The target is phosphoserine phosphatase from Salmonella. The site is a β-strand available for backbone pairing, with a hydrophobic helical surface on one side and an aromatic patch on the other.

Target sequence: MDSTFIAEEGVDEIARELGMSTQITAITQQAMEGKLDFNASFTRRIGMLKGTPKAVLNAVCDRMTLSPGLLTILPVIKAKGFKTAIISGGLDIFTQRLKARYQLDYAFSNTVEIRDNVLTDNITLRL

Starting 65-residue minibinder: MKQRIIVIRPPDPALRGLSPRARRRHRRERERRDRKILRKIFPEQGEDNVELFFIQDVEEFLAIQ

Backbone model:
């Protein structure tokens, strides 16, 4: 296994659950080519995922983990006096879950409203 | 003494299939953006009291020791 700290990104995993990976990747590709800024890319991706049940969001959260390499060194990082932060262009439900599970000091991400047990397209905090 | 912070980012699936050169360019761009974001979140004096280490893997952590 490689030394990557985090194995999956939550927004893209939601897309995989819904069979929308190609569509979501195409939007991100446009942003990387300079045809769409990253804030607009996030807005479009969230718009495509509007209506996703909270249960699907939670299932993705439950599968998310830090890489084995990070799990191994996390106690060393903390013992050496470092604080830990996760930053993501994804959703707060994902980063907050990782923060709580692994006792990270900070988590920063976009925040999107969940209402009536579904993901909305209302971005309440842009990172 | 400065507070030292290890900053972790999730992998970006959109980088899959890019050349190593293109991946490095996108990493630098995202780190620059993320530093600007974190500077606004941590107080201005925190910039002088906070050191940010963007770490992608174990080897990079070992290199800053």
């Amino acid at each position: 296994m490689d030394s990557t700290f985090i194995a999956e990104e939550g927004v893209d995993e939601i897309a995989r659950e819904l069979g929308m990976s190609t569509q979501i990747t195409a939007i991100t590709q446009q942003a990387m080519e300079g045809k769409l800024d990253f804030n607009a890319s996030f807005t479009r991706r969230i718009g495509m995922l509007k209506g996703t049940p909270k249960a699907v969001l939670n299932a993705v959260c439950d599968r998310m983990t830090l890489s084995p390499g990070l799990l191994t060194i996390l106690p060393v990082i903390k013992a050496k006096g470092f604080k830990t932060a996760i930053i993501s262009g994804g959703l707060d439900i994902f980063t907050q879950r990782l923060k709580a599970r692994y006792q990270l000091d900070y988590a920063f991400s976009n925040t999107v409203e969940i209402r009536d047990n579904v993901l909305t397209d209302n971005i309440t905090l842009r990172l | 003494m400065k507070q030292r912070i290890i900053v972790i980012r999730p992998p970006d699936p959109a980088l899959r299939g890019l050349s190593p050169r293109a991946r490095r360019r996108h990493r630098r761009e995202r780190e620059r953006r993320d530093r600007k974001i974190l500077r606004k979140i941590f107080p201005e004096q925190g910039e002088d009291n906070v050191e940010l280490f963007f770490i992608q893997d174990v080897e990079e952590f070992l290199a800053i020791q």

The binder's first strand pairs with target K83, A85 and I87. Its first helix covers target Y106 and F108, and its second lies against target I73, I77 and F82. Every structure and binding change here is computed, not measured. Each mutant is built on, and compared with, the best design so far, which I call the template.

## Mutant 1

With R33K, I37T and F42V, predicted binding holds steady, so the template stays. V42 keeps target F108 but no longer reaches Y106, T37 loosens its hold on target L127, and position 33 is marginal either way. This packing apparently has some slack.

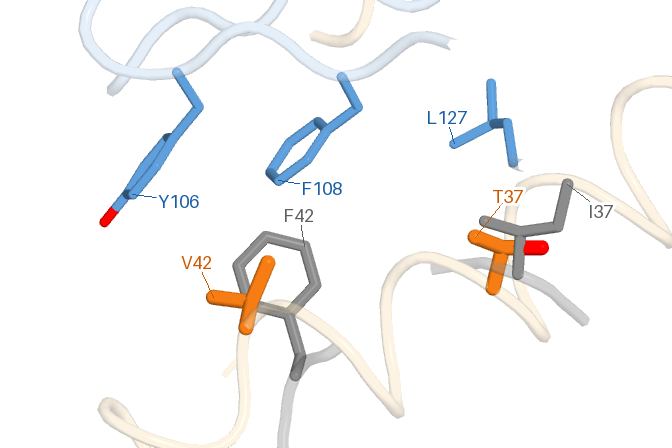
F42V and I37T near target Y106, F108 and L127, with old side chains gray, new ones orange and target residues blue. Each close-up shows one of several predicted models, with close polar atoms joined by dashes; the text counts only contacts that most of the models share.

## Mutant 2

If V7L, F53W and F61Y were made, binding would probably be badly compromised. L7 and W53 keep their target partners, I87 and F82. Y61 retains target F82 but loses I73 and I77. A hydroxyl may suit that hydrophobic patch poorly, though the substitution isn't isolated.

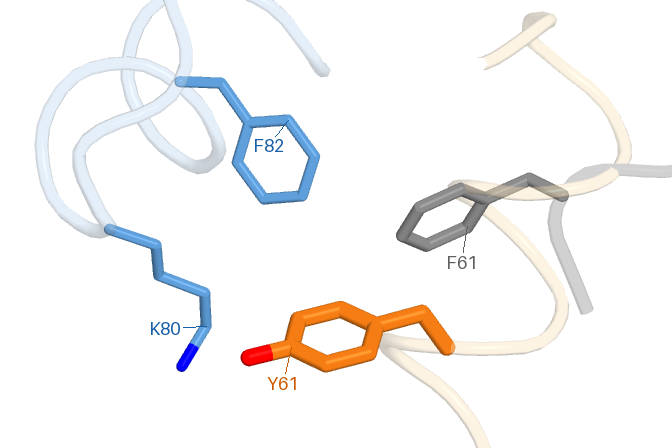
F61Y near target K80 and F82, with the old binder laid onto the new pose.

## Mutant 3

Predicted affinity after D34G, L38V and I41E is about unchanged. The smaller G34 and V38 give up packing against target I87, while E41 keeps target F108 and forms a salt bridge with R126. The pose shifts and binder I8 picks up target L66, so gains may offset losses.

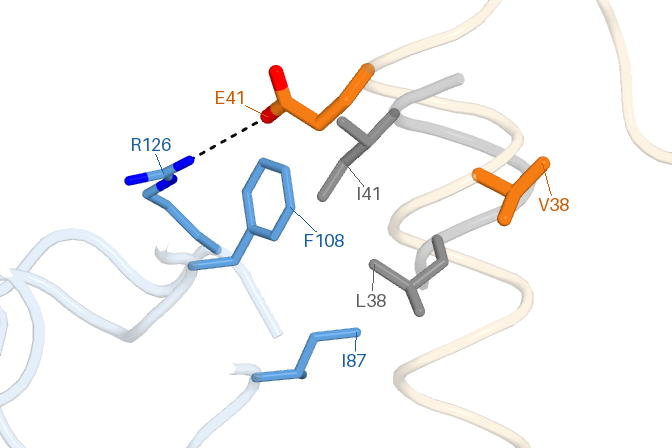
I41E and L38V beside target I87, F108 and R126.

## Mutant 4

Against the template, I41E alone is modelled as equivalent. Glutamate still rests on target F108, presumably through its methylenes, and pairs with target R126. The salt bridge brings no net advantage, and the template keeps isoleucine.

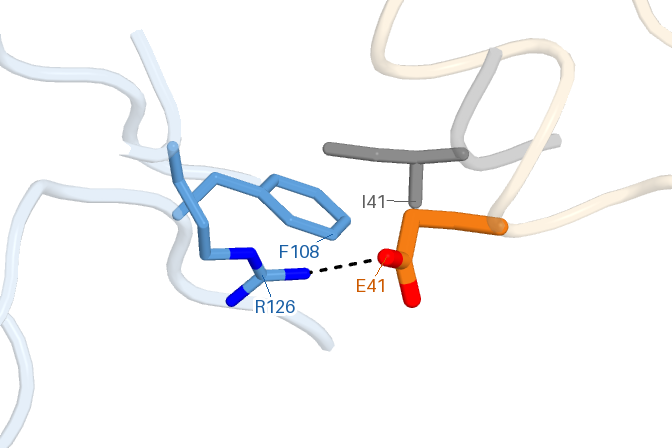
I41E with target F108 and R126.

## Mutant 5

With R4L, P11K and I64W, predicted binding weakens sharply. In the template, R4 hydrogen-bonds to the backbone of target K80, P11 sits against target residues 6 to 8, and I64 touches target F82. The mutant cannot be placed reliably, so there are no new contacts to explain the loss.

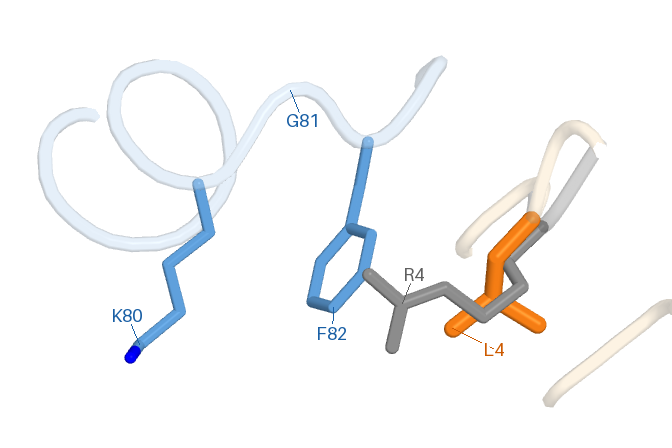
R4L near target K80, G81 and F82.

## Mutant 6

If Q3L were made, binding would probably be untouched. Leucine still leans on target K83 but cannot hydrogen-bond to target Y106. That bond looks dispensable, or is offset by a new one from binder R9 to the backbone of target I87.

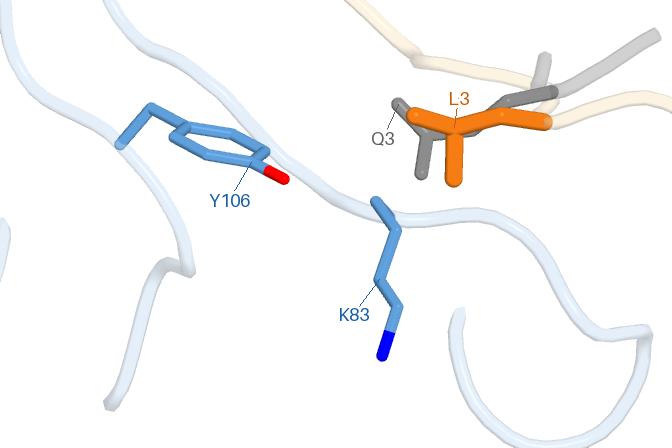
Q3L beside target K83 and Y106.

## Mutant 7

Expected affinity after I6M is reduced. Methionine keeps the packing on target I77 and F82 and the backbone pairing, but binder V7 loses target I87 and binder F61 loses target F82. My reading is that β-branched isoleucine organizes the strand and its neighbors better than a longer, flexible side chain.

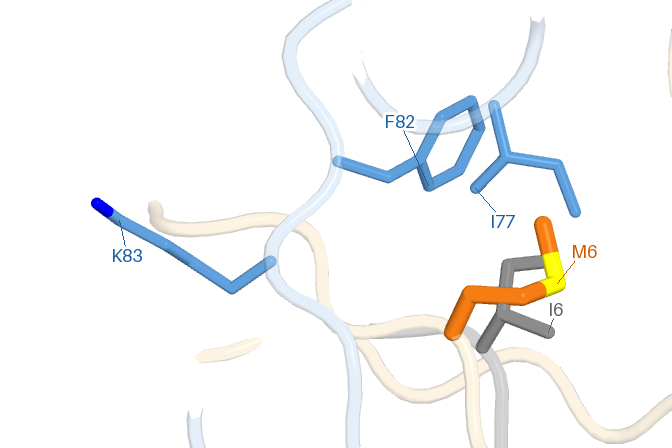
I6M among target I77, F82 and K83.

## Mutant 8

L15A, D34N and D57N together are predicted to tie with the template. A15 lets go of target M32, N34 stays on target I87, and N57 leaves target S3. New contacts, including a hydrogen bond from binder R33 to the backbone of target L127, may compensate.

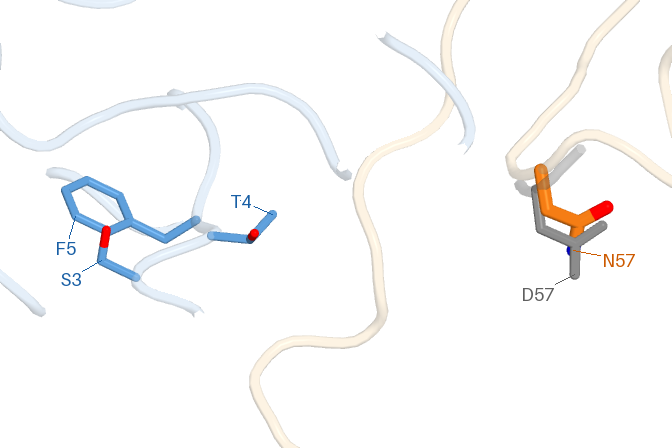
D57N with target S3, T4 and F5.

## Mutant 9

With P10S, A14V and H26W, computed binding stays level. S10 keeps target I6 but loses E9 and S88, and V14 leaves target T28. The larger W26 spans target M32 and F38, which may make up for the looser loop.

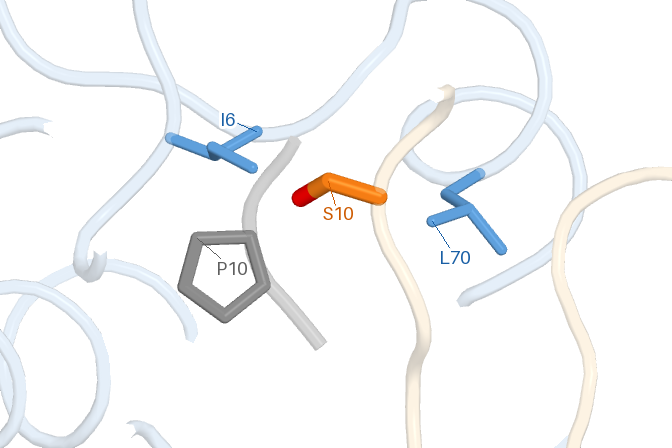
P10S near target I6 and L70, with the old binder superimposed on the new pose.

## Mutant 10

Making R4K, F42I and Q56K would probably leave binding as it is. K4 loses the hydrogen bond to target K80 but keeps the F82 packing and K83 pairing. I42 still covers target Y106 and F108, and position 56 only grazes the target, so most of the local interface survives.

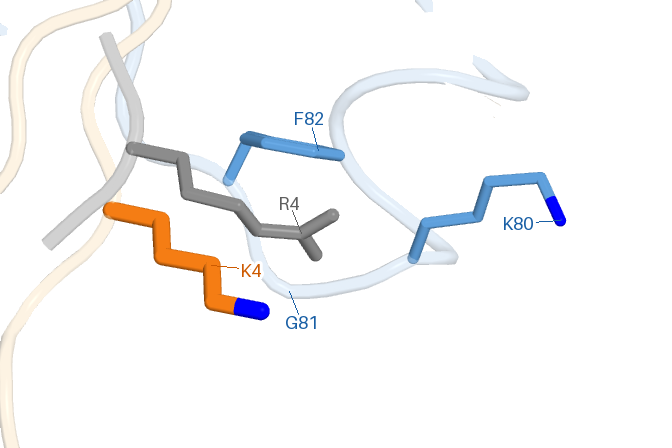
R4K beside target K80, G81 and F82.

## Mutant 11

Predicted affinity after R9Q, P13E and F42L is improved, and this becomes the template. Q9 comes off target I87, E13 leaves target D12, and L42 keeps Y106 of the target's aromatic pair. The pose shifts: binder I8 trades a backbone bond to target I87 for packing on L66 and I86, and the backbone of binder G17 hydrogen-bonds to target Q29. The gain plausibly comes from this reseating, but no single substitution can be credited.

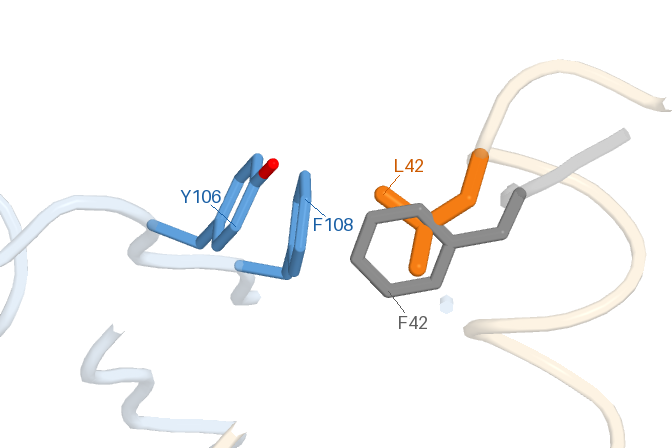
F42L with target Y106 and F108.

## Mutant 12

Compared with the new template, P43A is predicted to bind better and is carried forward. Neither residue makes a lasting target contact. Elsewhere, binder I6 gains target I77, binder I37 gains target I87, and binder E47 hydrogen-bonds to target Y106. Position 43 is in the first helix, so restoring the backbone NH that proline lacks may help that helix settle.

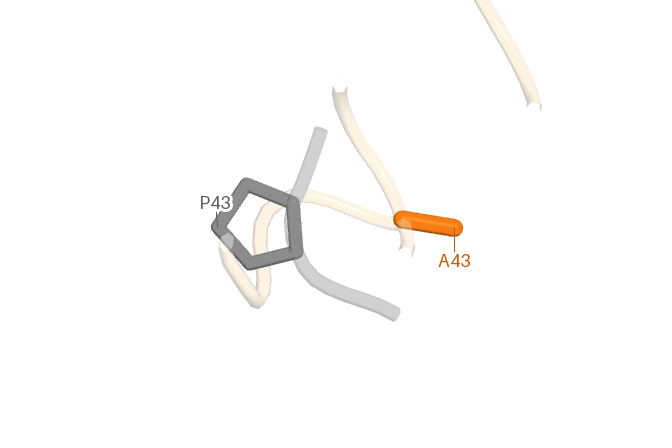
P43A, with no target residue close enough to draw.

## Mutant 13

With I41E on this template, predicted binding weakens greatly. As in mutant 4, where it is neutral, glutamate touches target F108 and pairs with R126, so local contacts don't explain the difference. Binder E47 loses target Y106 and binder H26 loses target M32, suggesting that the reseated binder accommodates it less easily.

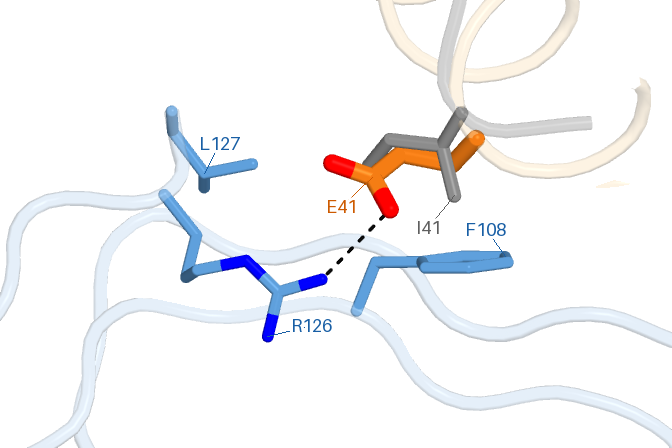
I41E near target F108, R126 and L127.

## Mutant 14

If Q65H were made, binding would probably suffer. The binder's terminal glutamine lies against target K80, whereas histidine finds no stable partner. Binder D12 and E13 also end up near target E8 and E9, and repulsion between these acids may add to the cost.

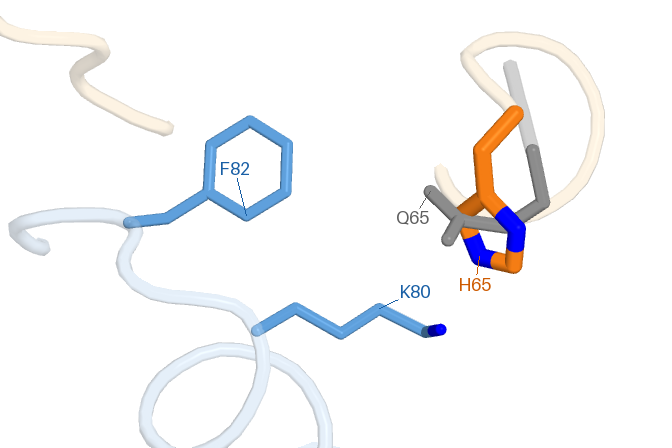
Q65H beside target K80 and F82.

## Mutant 15

Modelled affinity after R16Q, D57Y and V58M is essentially unchanged. Q16 loses a salt bridge to target D2 but also escapes the like charge of the target's own R16, perhaps an even trade. Position 57 still just brushes target L70, and M58 covers target G69 and I73 as valine does.

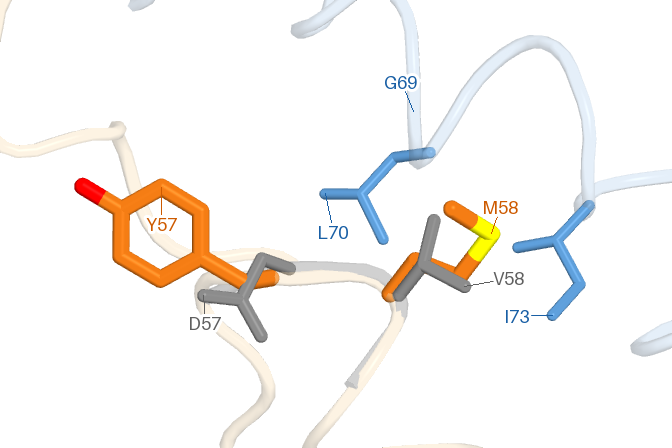
V58M and D57Y near target G69, L70 and I73.

## Mutant 16

V7L, R30Y and Q65Y are predicted to fall far below the template. L7 packs more fully on target A85, I86 and I87, and Y65 reaches target F82. Y30, however, forfeits arginine's salt bridge to target E8 and its hydrogen bond to the I87 backbone. That loss is a plausible cause, but V7L also appears in mutant 2 and position 65 is sensitive on its own.

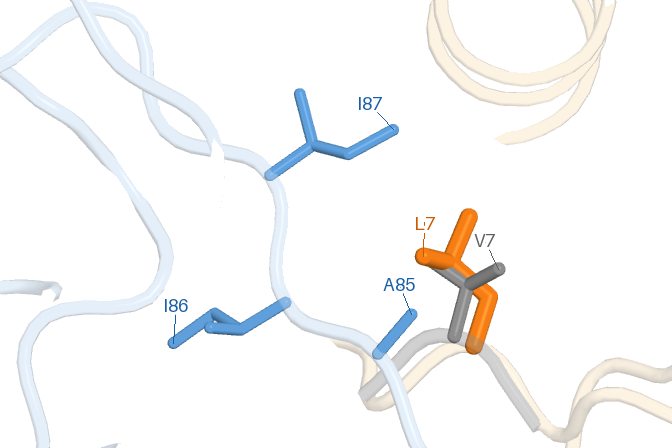
V7L against target A85, I86 and I87.

## Mutant 17

With I5Q, R16K and L18P, expected binding drops steeply. Q5 moves from target K83 to Y106, K16 swaps the salt bridge with target D2 for contact with M32, and P18 loses target M32 and E33. A polar residue in the pairing strand and a proline constraining the loop could both contribute.

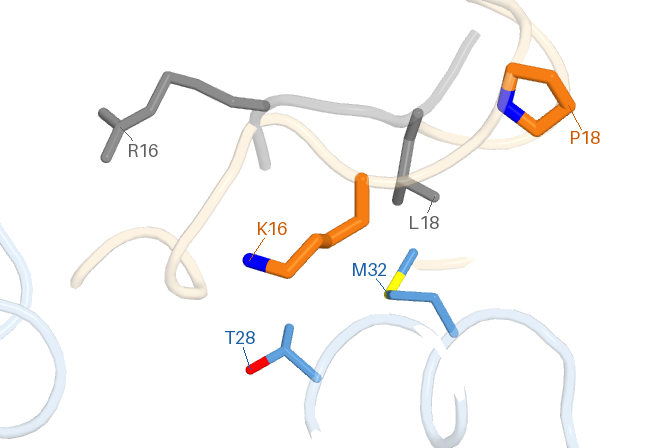
R16K and L18P near target T28 and M32, with the old binder overlaid on the new pose.

## Mutant 18

If R4I, L42M and F61L were made, binding would probably be severely compromised. M42 keeps target Y106, but I4 cannot hydrogen-bond through its side chain to target K80, and L61 misses target F82. Binder F53 and Q65 also lose target F82 and K80, respectively, which suggests that this whole corner loosens.

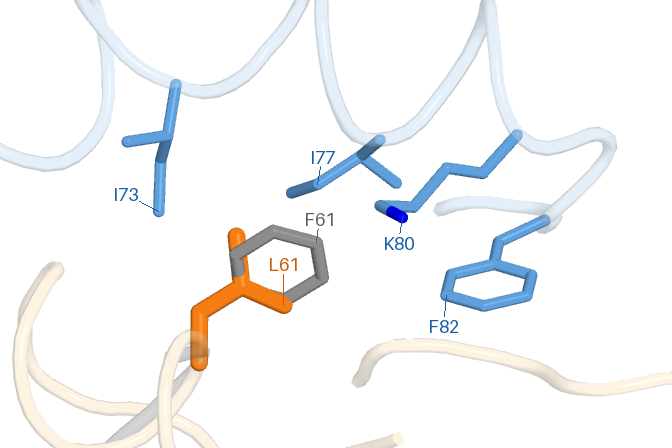
F61L among target I73, I77, K80 and F82.

## What this target wants

The best design is mutant 12, which carries R9Q, P13E, F42L and P43A. It has a confidently modelled interface and is predicted to bind better than the starting design.

Final sequence: MKQRIIVIQPPDEALRGLSPRARRRHRRERERRDRKILRKILAEQGEDNVELFFIQDVEEFLAIQ

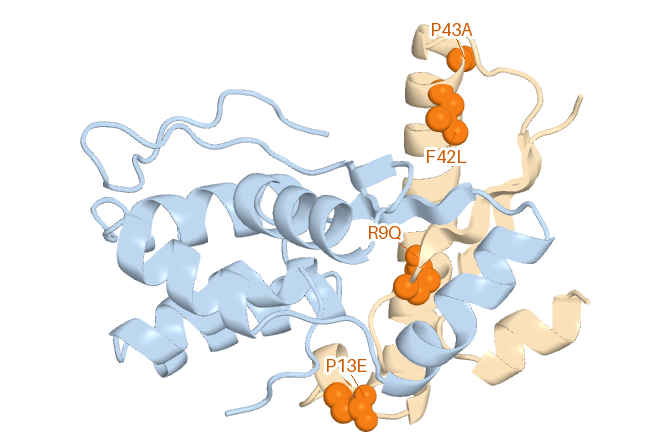
The final complex, with the target pale blue, the binder pale orange and side chains that differ from the start as orange spheres.

The predictions favor a binder strand that pairs with target K83 and A85 through positions 4, 6 and 8, with hydrophobic, β-branched side chains from 5 to 8. The clearest evidence is the preference for isoleucine over methionine at 6. Next to the strand, they favor phenylalanine at binder 61, spanning target I73, I77 and F82, and glutamine at 65 against target K80. A long basic residue suits binder position 4, although positions 4 and 61 are only tested in combinations.

Along the binder's first helix, the favored arrangement has hydrophobic residues at 37, 38, 41 and 42 over target I87, Y106 and F108, with latitude in size at 42 and alanine in place of proline at 43. Binder R30 opposite target E8 and binder L18 on target M32 also look worth keeping, again on combined evidence.

The predictions argue against bringing acids close to target E8 and E9, or loosening the cluster around target F82. They also discourage glutamate at binder 41: despite its salt bridge, it is neutral on one template and very costly on another, so a tolerated substitution needs rechecking once the design around it changes.